# Nanobody design against DNA replication protein gp18

Target, gp18 from Enterobacteriaceae: MRNLTPRQKGTNPRARQTNPRSTVPAFDRERFKETWNCKAKRLGMPTIRSITTSTENGIKRLWSSYLKQCKELGKEPRDIDSILNGYIEHGYQPTQWALGGNPEGKVYGIDTALTQKKIDEILGAGS

Starting nanobody, numbered sequentially: QVQLQESGGGLVQAGGSLRLSCAASGRTSSIAMMGWFRQAPGKEREFVAAVIFLSNLTYNADSVKGRFTISRDNAKNTVSLQMNSLKPEDTAVYYCAARLLSDGSDESKPYWGQGTQVTVSS

In silico complex, binder last:
Amino acid sequence: MRNLTPRQKGTNPRARQTNPRSTVPAFDRERFKETWNCKAKRLGMPTIRSITTSTENGIKRLWSSYLKQCKELGKEPRDIDSILNGYIEHGYQPTQWALGGNPEGKVYGIDTALTQKKIDEILGAGS
Amino acid sequence: QVQLQESGGGLVQAGGSLRLSCAASGRTSSIAMMGWFRQAPGKEREFVAAVIFLSNLTYNADSVKGRFTISRDNAKNTVSLQMNSLKPEDTAVYYCAARLLSDGSDESKPYWGQGTQVTVSS
């Protein structure tokens, strides 16, 4: 008979399952920056030198949203590098407004691409 | 850091043409994008057209598609706006804008020229 160590307090498998939603797996940070910067130069968006706290939070939103979609559809998650780089290269399509077609001529960068609204729109369209 | 000089504005009859020009000087090696905006009295400034320096992609507002063409001149720090089939509603102050590459920012705002008046009469 396997060990009857209580599954409650401190070792609850469900409690540990929620930890993946609060953290992001390691990913190739240099590749991610290059993917964004290549697209940004091509379209006239701001490039990045580093992944700031704001961008980290956006990556967390994207990964969490993707995992939720996988769970709802009964799919196994793909590796994080494929998801992050695919989102930038193939998913995000800036509007003319975001490319400076607004009254201030303001061009928006990576943190706009990683808003929850854009993530929901793009993951929903790609299902 | 970047100075913009517009030229080519003036008075023209409806159906006519004008060509605006904008020359950039100063710290021009970092220019990512140049374009044109316009503002009519009592209205919000609106985007007209832009060109991305690295890719040569151009963007046009729907209101001017097929009539206005932005191009980058051989001088590389000069852009022009060819305005054809002009209408009275095109009457505005036209502003040149140039945006530099930015780093570490979620957004980038342009430098503005002083503006040049375009008046289209009936």
């Amino acid at each position: 008979m396997r060990n009857l160590t209580p599954r409650q307090k401190g070792t609850n498998p469900r409690a540990r399952q929620t930890n993946p939603r609060s953290t992001v797996p390691a990913f190739d940070r240099e590749r991610f920056k290059e993917t964004w910067n290549c697209k940004a130069k091509r379209l006239g968006m701001p490039t990045i030198r580093s992944i700031t706290t704001s961008t980290e939070n956006g990556i967390k939103r994207l990964w969490s949203s993707y995992l939720k979609q996988c769970k709802e559809l009964g799919k196994e998650p793909r590796d994080i590098d494929s998801i992050l780089n695919g989102y930038i290269e193939h998913g995000y399509q800036p509007t003319q407004w975001a490319l400076g077609g607004n009254p201030e001529g303001k061009v928006y960068g990576i943190d706009t691409a990683l808003t929850q609204k854009k993530i929901d729109e793009i993951l929903g369209a790609g299902s | 850091q970047v100075q913009l000089q517009e030229s080519g504005g003036g008075l023209v009859q409806a159906g006519g043409s004008l060509r605006l020009s904008c020359a950039a000087s100063g710290r021009t090696s970092s220019i990512a994008m140049m374009g044109w905006f316009r503002q009519a009295p009592g209205k919000e400034r609106e985007f007209v057209a832009a060109v991305i320096f690295l890719s040569n992609l151009t963007y046009n507002a729907d209101s001017v598609k097929g009539r206005f063409t932005i191009s980058r001149d051989n001088a590389k720090n000069t852009v022009s706006l060819q305005m054809n089939s002009l209408k009275p509603e095109d009457t505005a102050v036209y502003y040149c804008a140039a945006r530099l590459l930015s780093d570490g920012s979620d957004e980038s705002k342009p430098y503005w020229g002083q503006g040049t008046q375009v008046t289209v009469s009936s």

All structures and binding effects here are model predictions, not experimental findings.

## The CDR2 and CDR3 loops

The first design changed Tyr59 to Leu in CDR2 and Ser102 to Asn in CDR3. Tyr59 had rested on target Leu99, while Ser102 lay against target Pro46 and hydrogen-bonded to target Thr47. Predicted binding was essentially unchanged, so the starting sequence remained the parent. Leu59 still met target Leu99, and Asn102 bonded to Thr47 through its backbone, which needs no particular side chain.

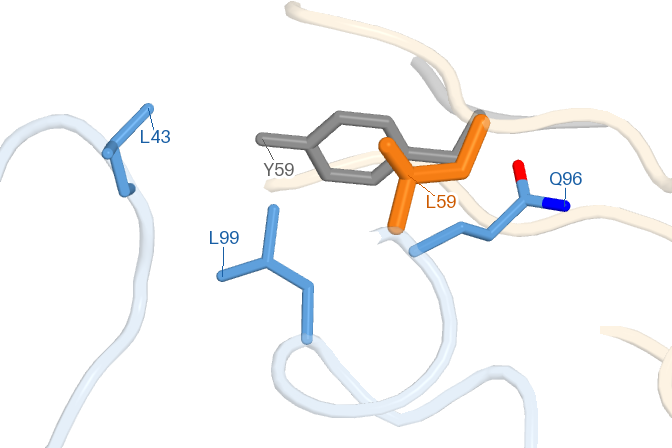
Tyr59 to Leu, with the old side chain gray, the new one orange, and target Leu43, Gln96 and Leu99 blue. Throughout, dashed lines are the polar contacts of just the one model drawn; some don't hold up in repeat predictions, and the text doesn't count them.

Next came Leu57 to Trp, Arg99 to Met and Asp103 to Met. Leu57 had only grazed the target, Arg99 bonded to the backbone of target Gly44 and touched Val107, and Asp103 formed a salt bridge with target Arg49. Predicted affinity decreased sharply. No reliable pose emerged, leaving the roles of added bulk and lost polar contacts unresolved.

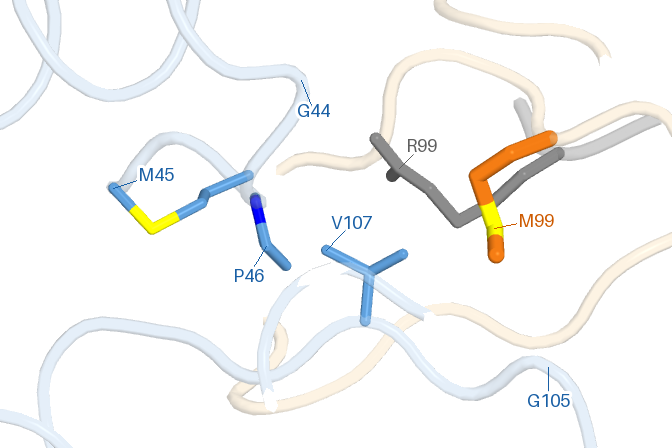
Arg99 to Met, near target Gly44, Pro46 and Val107.

Ser55 to Leu was paired with Pro110 to Phe. Ser55 had hydrogen-bonded to the backbone of target Arg42, and Pro110 sat against target Gly105. This design was far inferior by the score. Its placement was uncertain, but leucine lacks serine's hydroxyl, and phenylalanine may not fit where proline did.

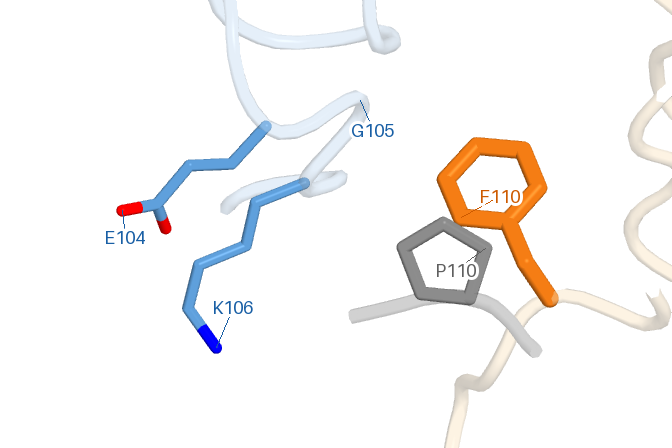
Pro110 to Phe, beside target Glu104, Gly105 and Lys106.

## CDR3 along target Val107 to Asp111

Asp103 to Gly and Asp106 to Thr removed two acids. One had paired with target Arg49; the other bonded to the backbones of target Gly109 and Asp111, close to the latter's negative charge. Predicted binding held level. The salt bridge vanished, while Thr106 kept the Gly109 bond. Relief of repulsion may have offset the loss.

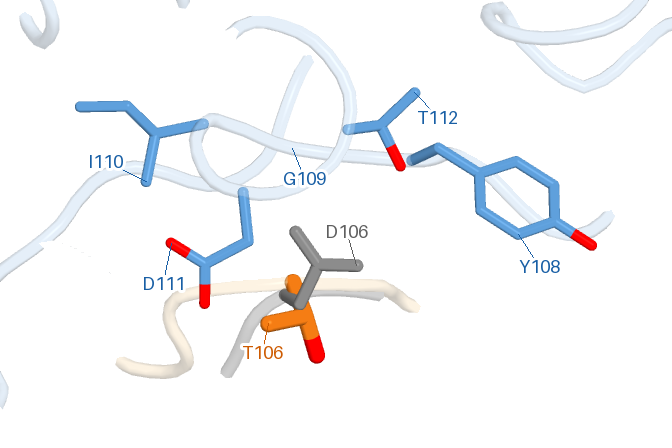
Asp106 to Thr, near target Gly109, Ile110 and Asp111.

Another design combined Leu54 to Pro, Ser55 to Trp and Ser108 to Thr. The old residues had contacted target Lys41, Arg42 and the Val107 backbone, respectively. Predicted binding was greatly reduced. The complex could not be placed confidently; a proline followed by a bulky tryptophan may have distorted CDR2.

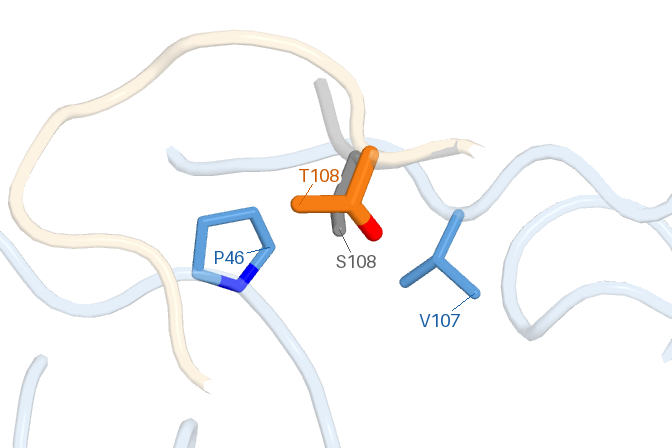
Ser108 to Thr, with target Pro46 and Val107.

Leu54 to Val and Ser108 to Ala shortened the side chains facing target Lys41 and Val107. The score hardly moved. Val54 only brushed Lys41, and binder Asp106 lost its bond to target Asp111, but binder Glu107 gained contact with target Tyr108. Ala108 kept the backbone bond, suggesting that the serine hydroxyl was dispensable.

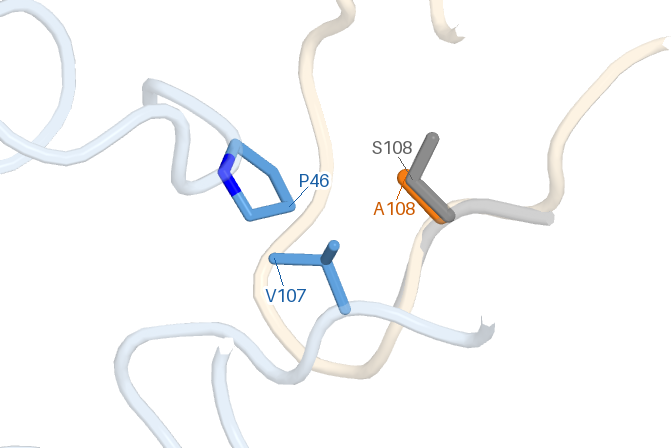
Ser108 to Ala, beside target Pro46 and Val107.

## CDR2 and position 102

Ile52 to Arg, Leu54 to Arg and Tyr59 to Phe altered residues lying against target Leu43 and Gly44, Lys41, and Leu99, respectively. A large decrease in predicted affinity followed. No dependable pose was found, although added positive charge near target Lys41 and Arg42 is a plausible cause.

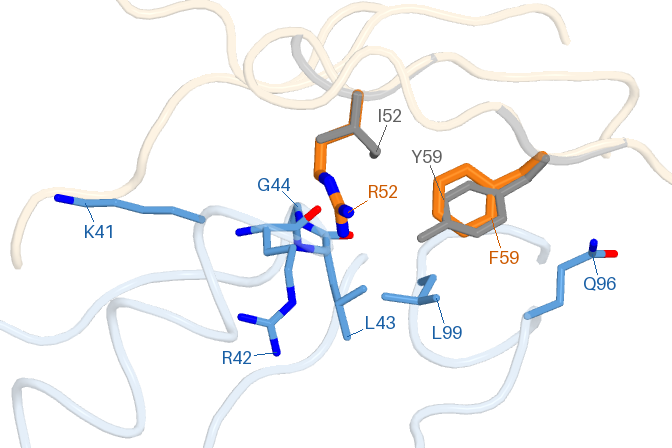
Ile52 to Arg and Tyr59 to Phe, overlaid on the parent's pose, near target Lys41 to Gly44, Gln96 and Leu99.

Tyr59 to His and Ser102 to Tyr revisited the contacts with target Leu99, Pro46 and Thr47. The design was inferior by the score. His59 made no lasting contact, Tyr102 only skimmed Thr47, and binder Asp103 lost its salt bridge. Histidine probably suited the greasy leucine poorly, and tyrosine may have displaced CDR3.

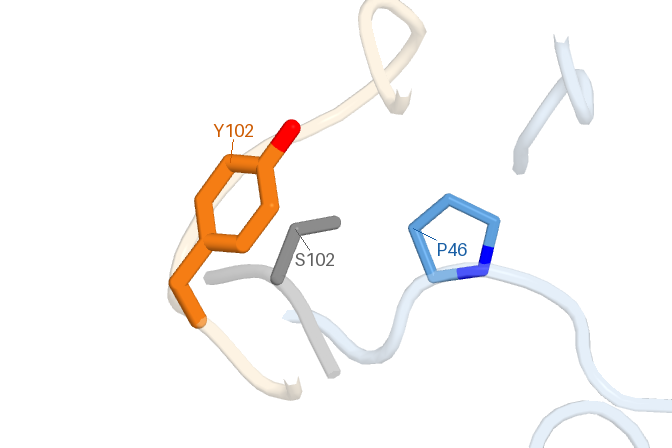
Ser102 to Tyr, next to target Pro46.

Ile52 to Tyr enlarged the residue against target Leu43 and Gly44, while Ser102 to Gly trimmed the one beside target Pro46. Predicted binding was much reduced. With no trustworthy pose, crowding at position 52 remained only a possibility.

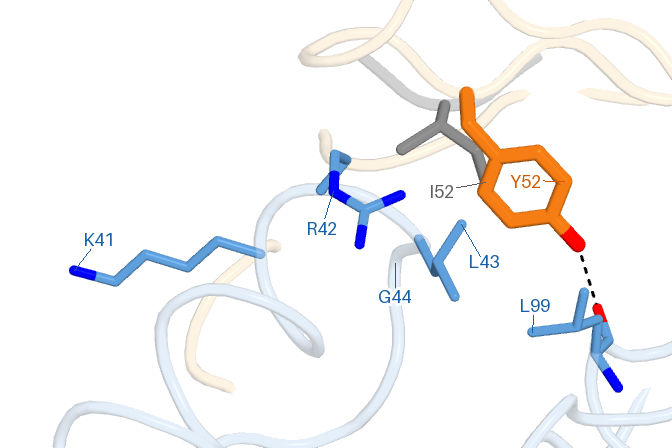
Ile52 to Tyr, near target Leu43, Gly44 and Leu99.

Ser102 to Gly was also tried with Ser55 to Lys and Asp106 to Val, at positions that had bonded to target Thr47, Arg42, and Gly109 and Asp111, respectively. Predicted affinity decreased. Gly102 and Val106 retained backbone bonds, and binder Ser105 gained bonds to target Ile110 and Asp111. Lys55, however, lost hold of Arg42, perhaps through lacking the hydroxyl and carrying a like charge.

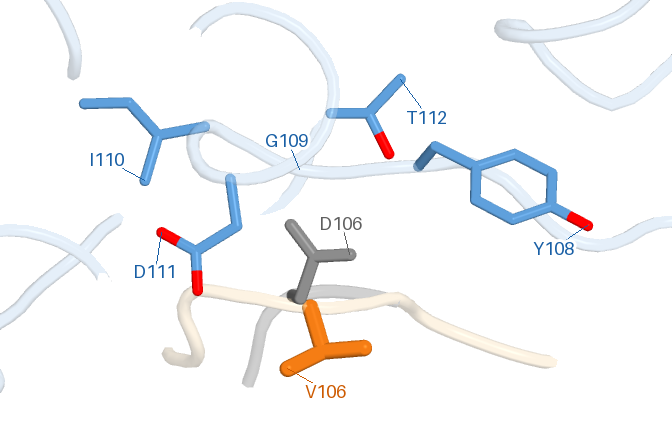
Asp106 to Val, alongside target Gly109, Ile110 and Asp111.

Ser55 to Tyr and Ser102 to Phe placed rings where serines had met target Arg42, Pro46 and Thr47. The result was far inferior by the score. No pose could be trusted; either site may have lacked room for an aromatic side chain.

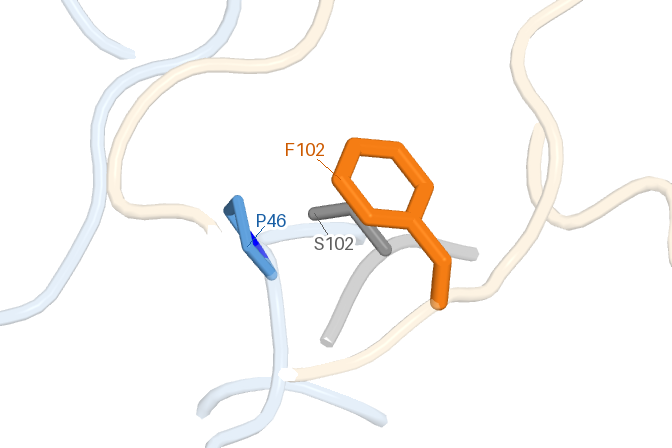
Ser102 to Phe, by target Pro46.

## CDR3 from position 103 to 110

Asp106 to Gly was combined with Glu107 to Pro. Asp106 had bonded to target Gly109 and Asp111 despite the nearby like charge, while Glu107 made only glancing contacts. Predicted binding improved, and this design became the parent. Gly106 made little contact, but Pro107 settled against target Lys106 and Tyr108. Binder Ser105 gained hydrogen bonds to target Ser54 and to Asp111's backbone and side chain. Less negative charge and a reshaped loop could both have helped.

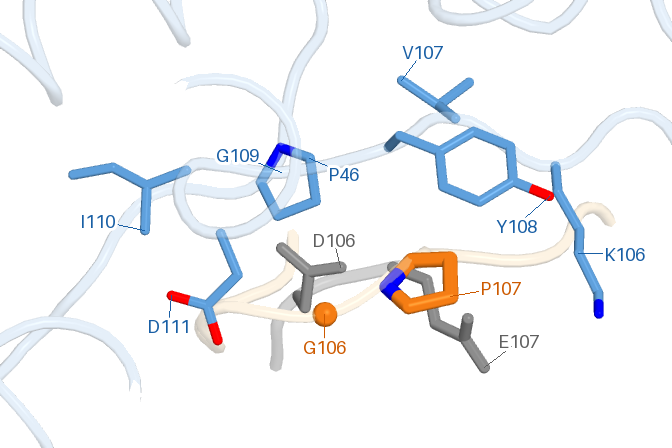
Asp106 to Gly and Glu107 to Pro, along target Lys106 to Asp111.

In this parent, Gly106 to Thr and Pro110 to Ser replaced a lightly touching glycine and the proline on target Gly105. Predicted affinity fell steeply, and no reliable pose remained. Thr106 had been tolerated earlier, which cast suspicion on losing Pro110, though threonine might also have clashed with the reshaped loop.

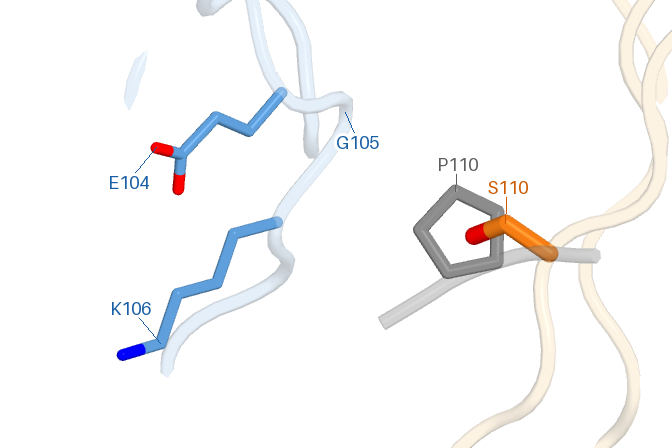
Pro110 to Ser, near target Glu104, Gly105 and Lys106.

Tyr59 to Phe, Asp103 to Glu and Ser108 to Thr were conservative changes opposite target Leu99, Arg49 and Val107, respectively. The design was superior by the score and was carried forward. Those contacts persisted, and Thr108 also reached target Pro46, although binder Ile52 lost target Gly44 and binder Ser105 lost target Ser54. Threonine's extra methyl may have improved packing, but no change was isolated.

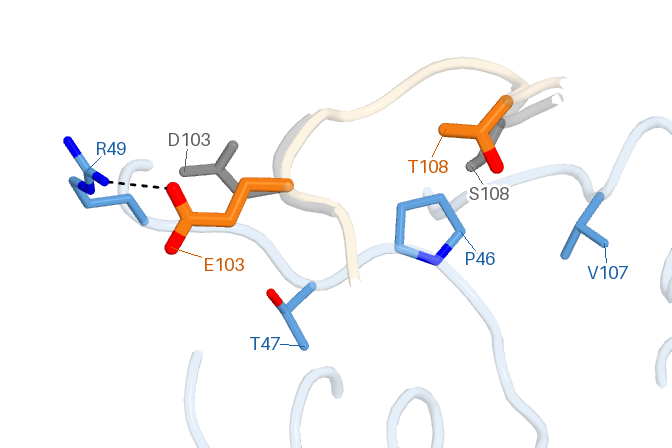
Ser108 to Thr and Asp103 to Glu, with target Pro46, Thr47, Arg49 and Val107.

## Position 55 and the CDR3 loop

Ser55 to Val and Gly106 to Asp altered the hydrogen-bond partner of target Arg42 and the glycine near target Gly109. Predicted binding was reduced. Val55 touched Arg42 without bonding, binder Leu54 left target Lys41, and binder Ser105 lost its backbone bonds to target Ile110 and Asp111. The missing hydroxyl and restored acid were both plausible causes.

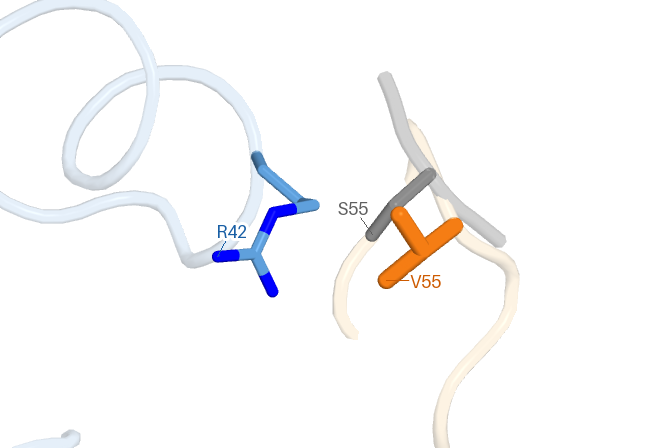
Ser55 to Val, against target Arg42.

Ser55 to Val then accompanied Asn56 to Gly and Arg99 to Ile. Ser55 had held target Arg42, Asn56 had no stable contact, and Arg99 now only leaned on target Val107. Predicted affinity decreased greatly. The nanobody shifted, putting Ile99 against target Trp97 and separating binder Leu54, Val55, Phe59 and Asn60 from their partners. The altered CDR2 may no longer have anchored it.

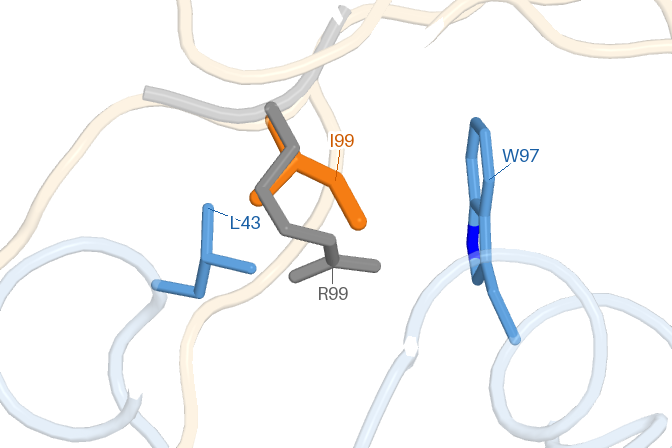
Arg99 to Ile, with the parent overlaid on the new pose, near target Leu43 and Trp97.

Arg99 to Ile was next paired with Pro107 to Gly, replacing residues that lay on target Val107 and on target Lys106 and Tyr108, respectively. Predicted affinity increased, making this the new parent. Ile99 kept the hydrophobic Val107 contact without burying a charge. Gly107 touched only lightly, and binder Ser55, Thr108 and Lys109 lost some packing, but binder Gly106 gained a backbone bond to target Gly109. Glycine's flexibility may have allowed that pairing.

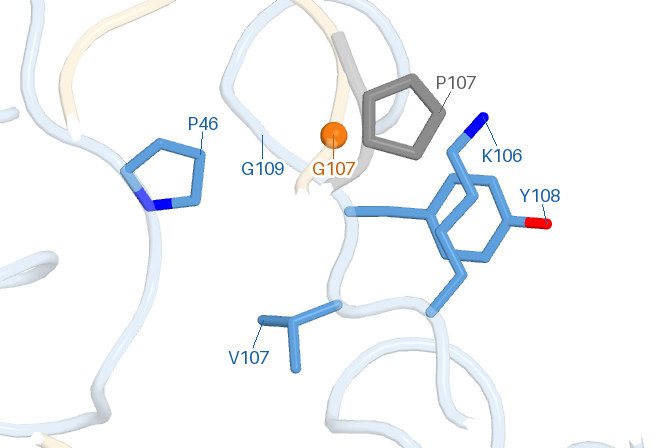
Pro107 to Gly, beside target Pro46 and Lys106 to Gly109.

## CDR1 and position 105

Met33 to Leu, in CDR1, came with Ser105 to Ala. Met33 had touched target Gly44, Leu99 and Val107, and Ser105 bonded to target Ile110 and Asp111. Predicted binding was about the same, and the parent was kept. Leu33 reached only Gly44, while Ala105 retained the backbone bonds but lost the side-chain bond to Asp111. Binder Gly106 lost its bond and Thr108 regained target Pro46; the contacts did not explain the even result.

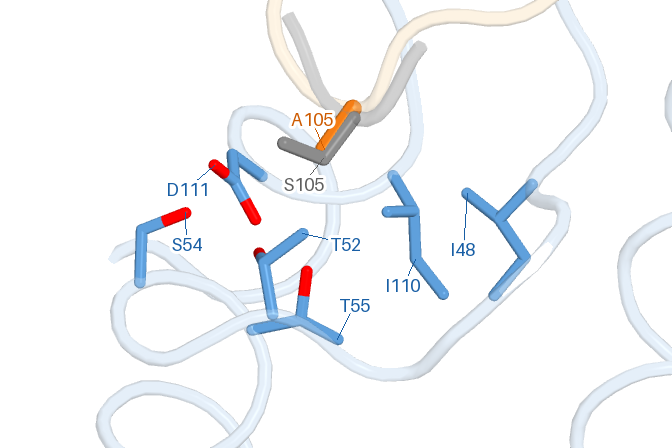
Ser105 to Ala, near target Ser54, Ile110 and Asp111.

## The whole interface

The best design carried Tyr59 to Phe, Arg99 to Ile, Asp103 to Glu, Asp106 to Gly, Glu107 to Gly and Ser108 to Thr. It had a confidently modelled interface and was far superior to the start by the score.

Final sequence: QVQLQESGGGLVQAGGSLRLSCAASGRTSSIAMMGWFRQAPGKEREFVAAVIFLSNLTFNADSVKGRFTISRDNAKNTVSLQMNSLKPEDTAVYYCAAILLSEGSGGTKPYWGQGTQVTVSS

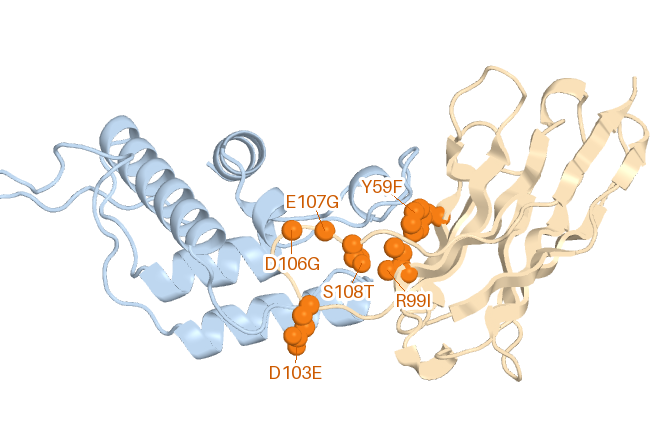
The final complex, with the target pale blue, the binder pale orange and the changed side chains as orange spheres.

The predictions favored a CDR3 of mostly small residues pairing with the target's backbone: binder positions 102 and 104 with target Thr47, and 105, 106 and 108 with the stretch from target Val107 to Asp111. Glycines at 106 and 107 suited this arrangement, and an acid at 103 complemented target Arg49, though it was not indispensable.

Hydrophobic binder residues supplied the packing: Ile52 on target Leu43, Phe59 on target Leu99, and Met33 and Ile99 on target Val107. Framework residues Phe37, Glu44, Arg45, Phe47 and Asn60, never varied, met the target between Gln96 and Gly105.

The predictions also favored keeping binder Ser55, bonded to target Arg42, and Pro110, since every design replacing either was inferior. They argued against aromatics at 52 or 102, positive charge facing target Lys41 and Arg42, and an acid at 106 near target Asp111. Because changes always came in groups, each of these preferences remained an inference.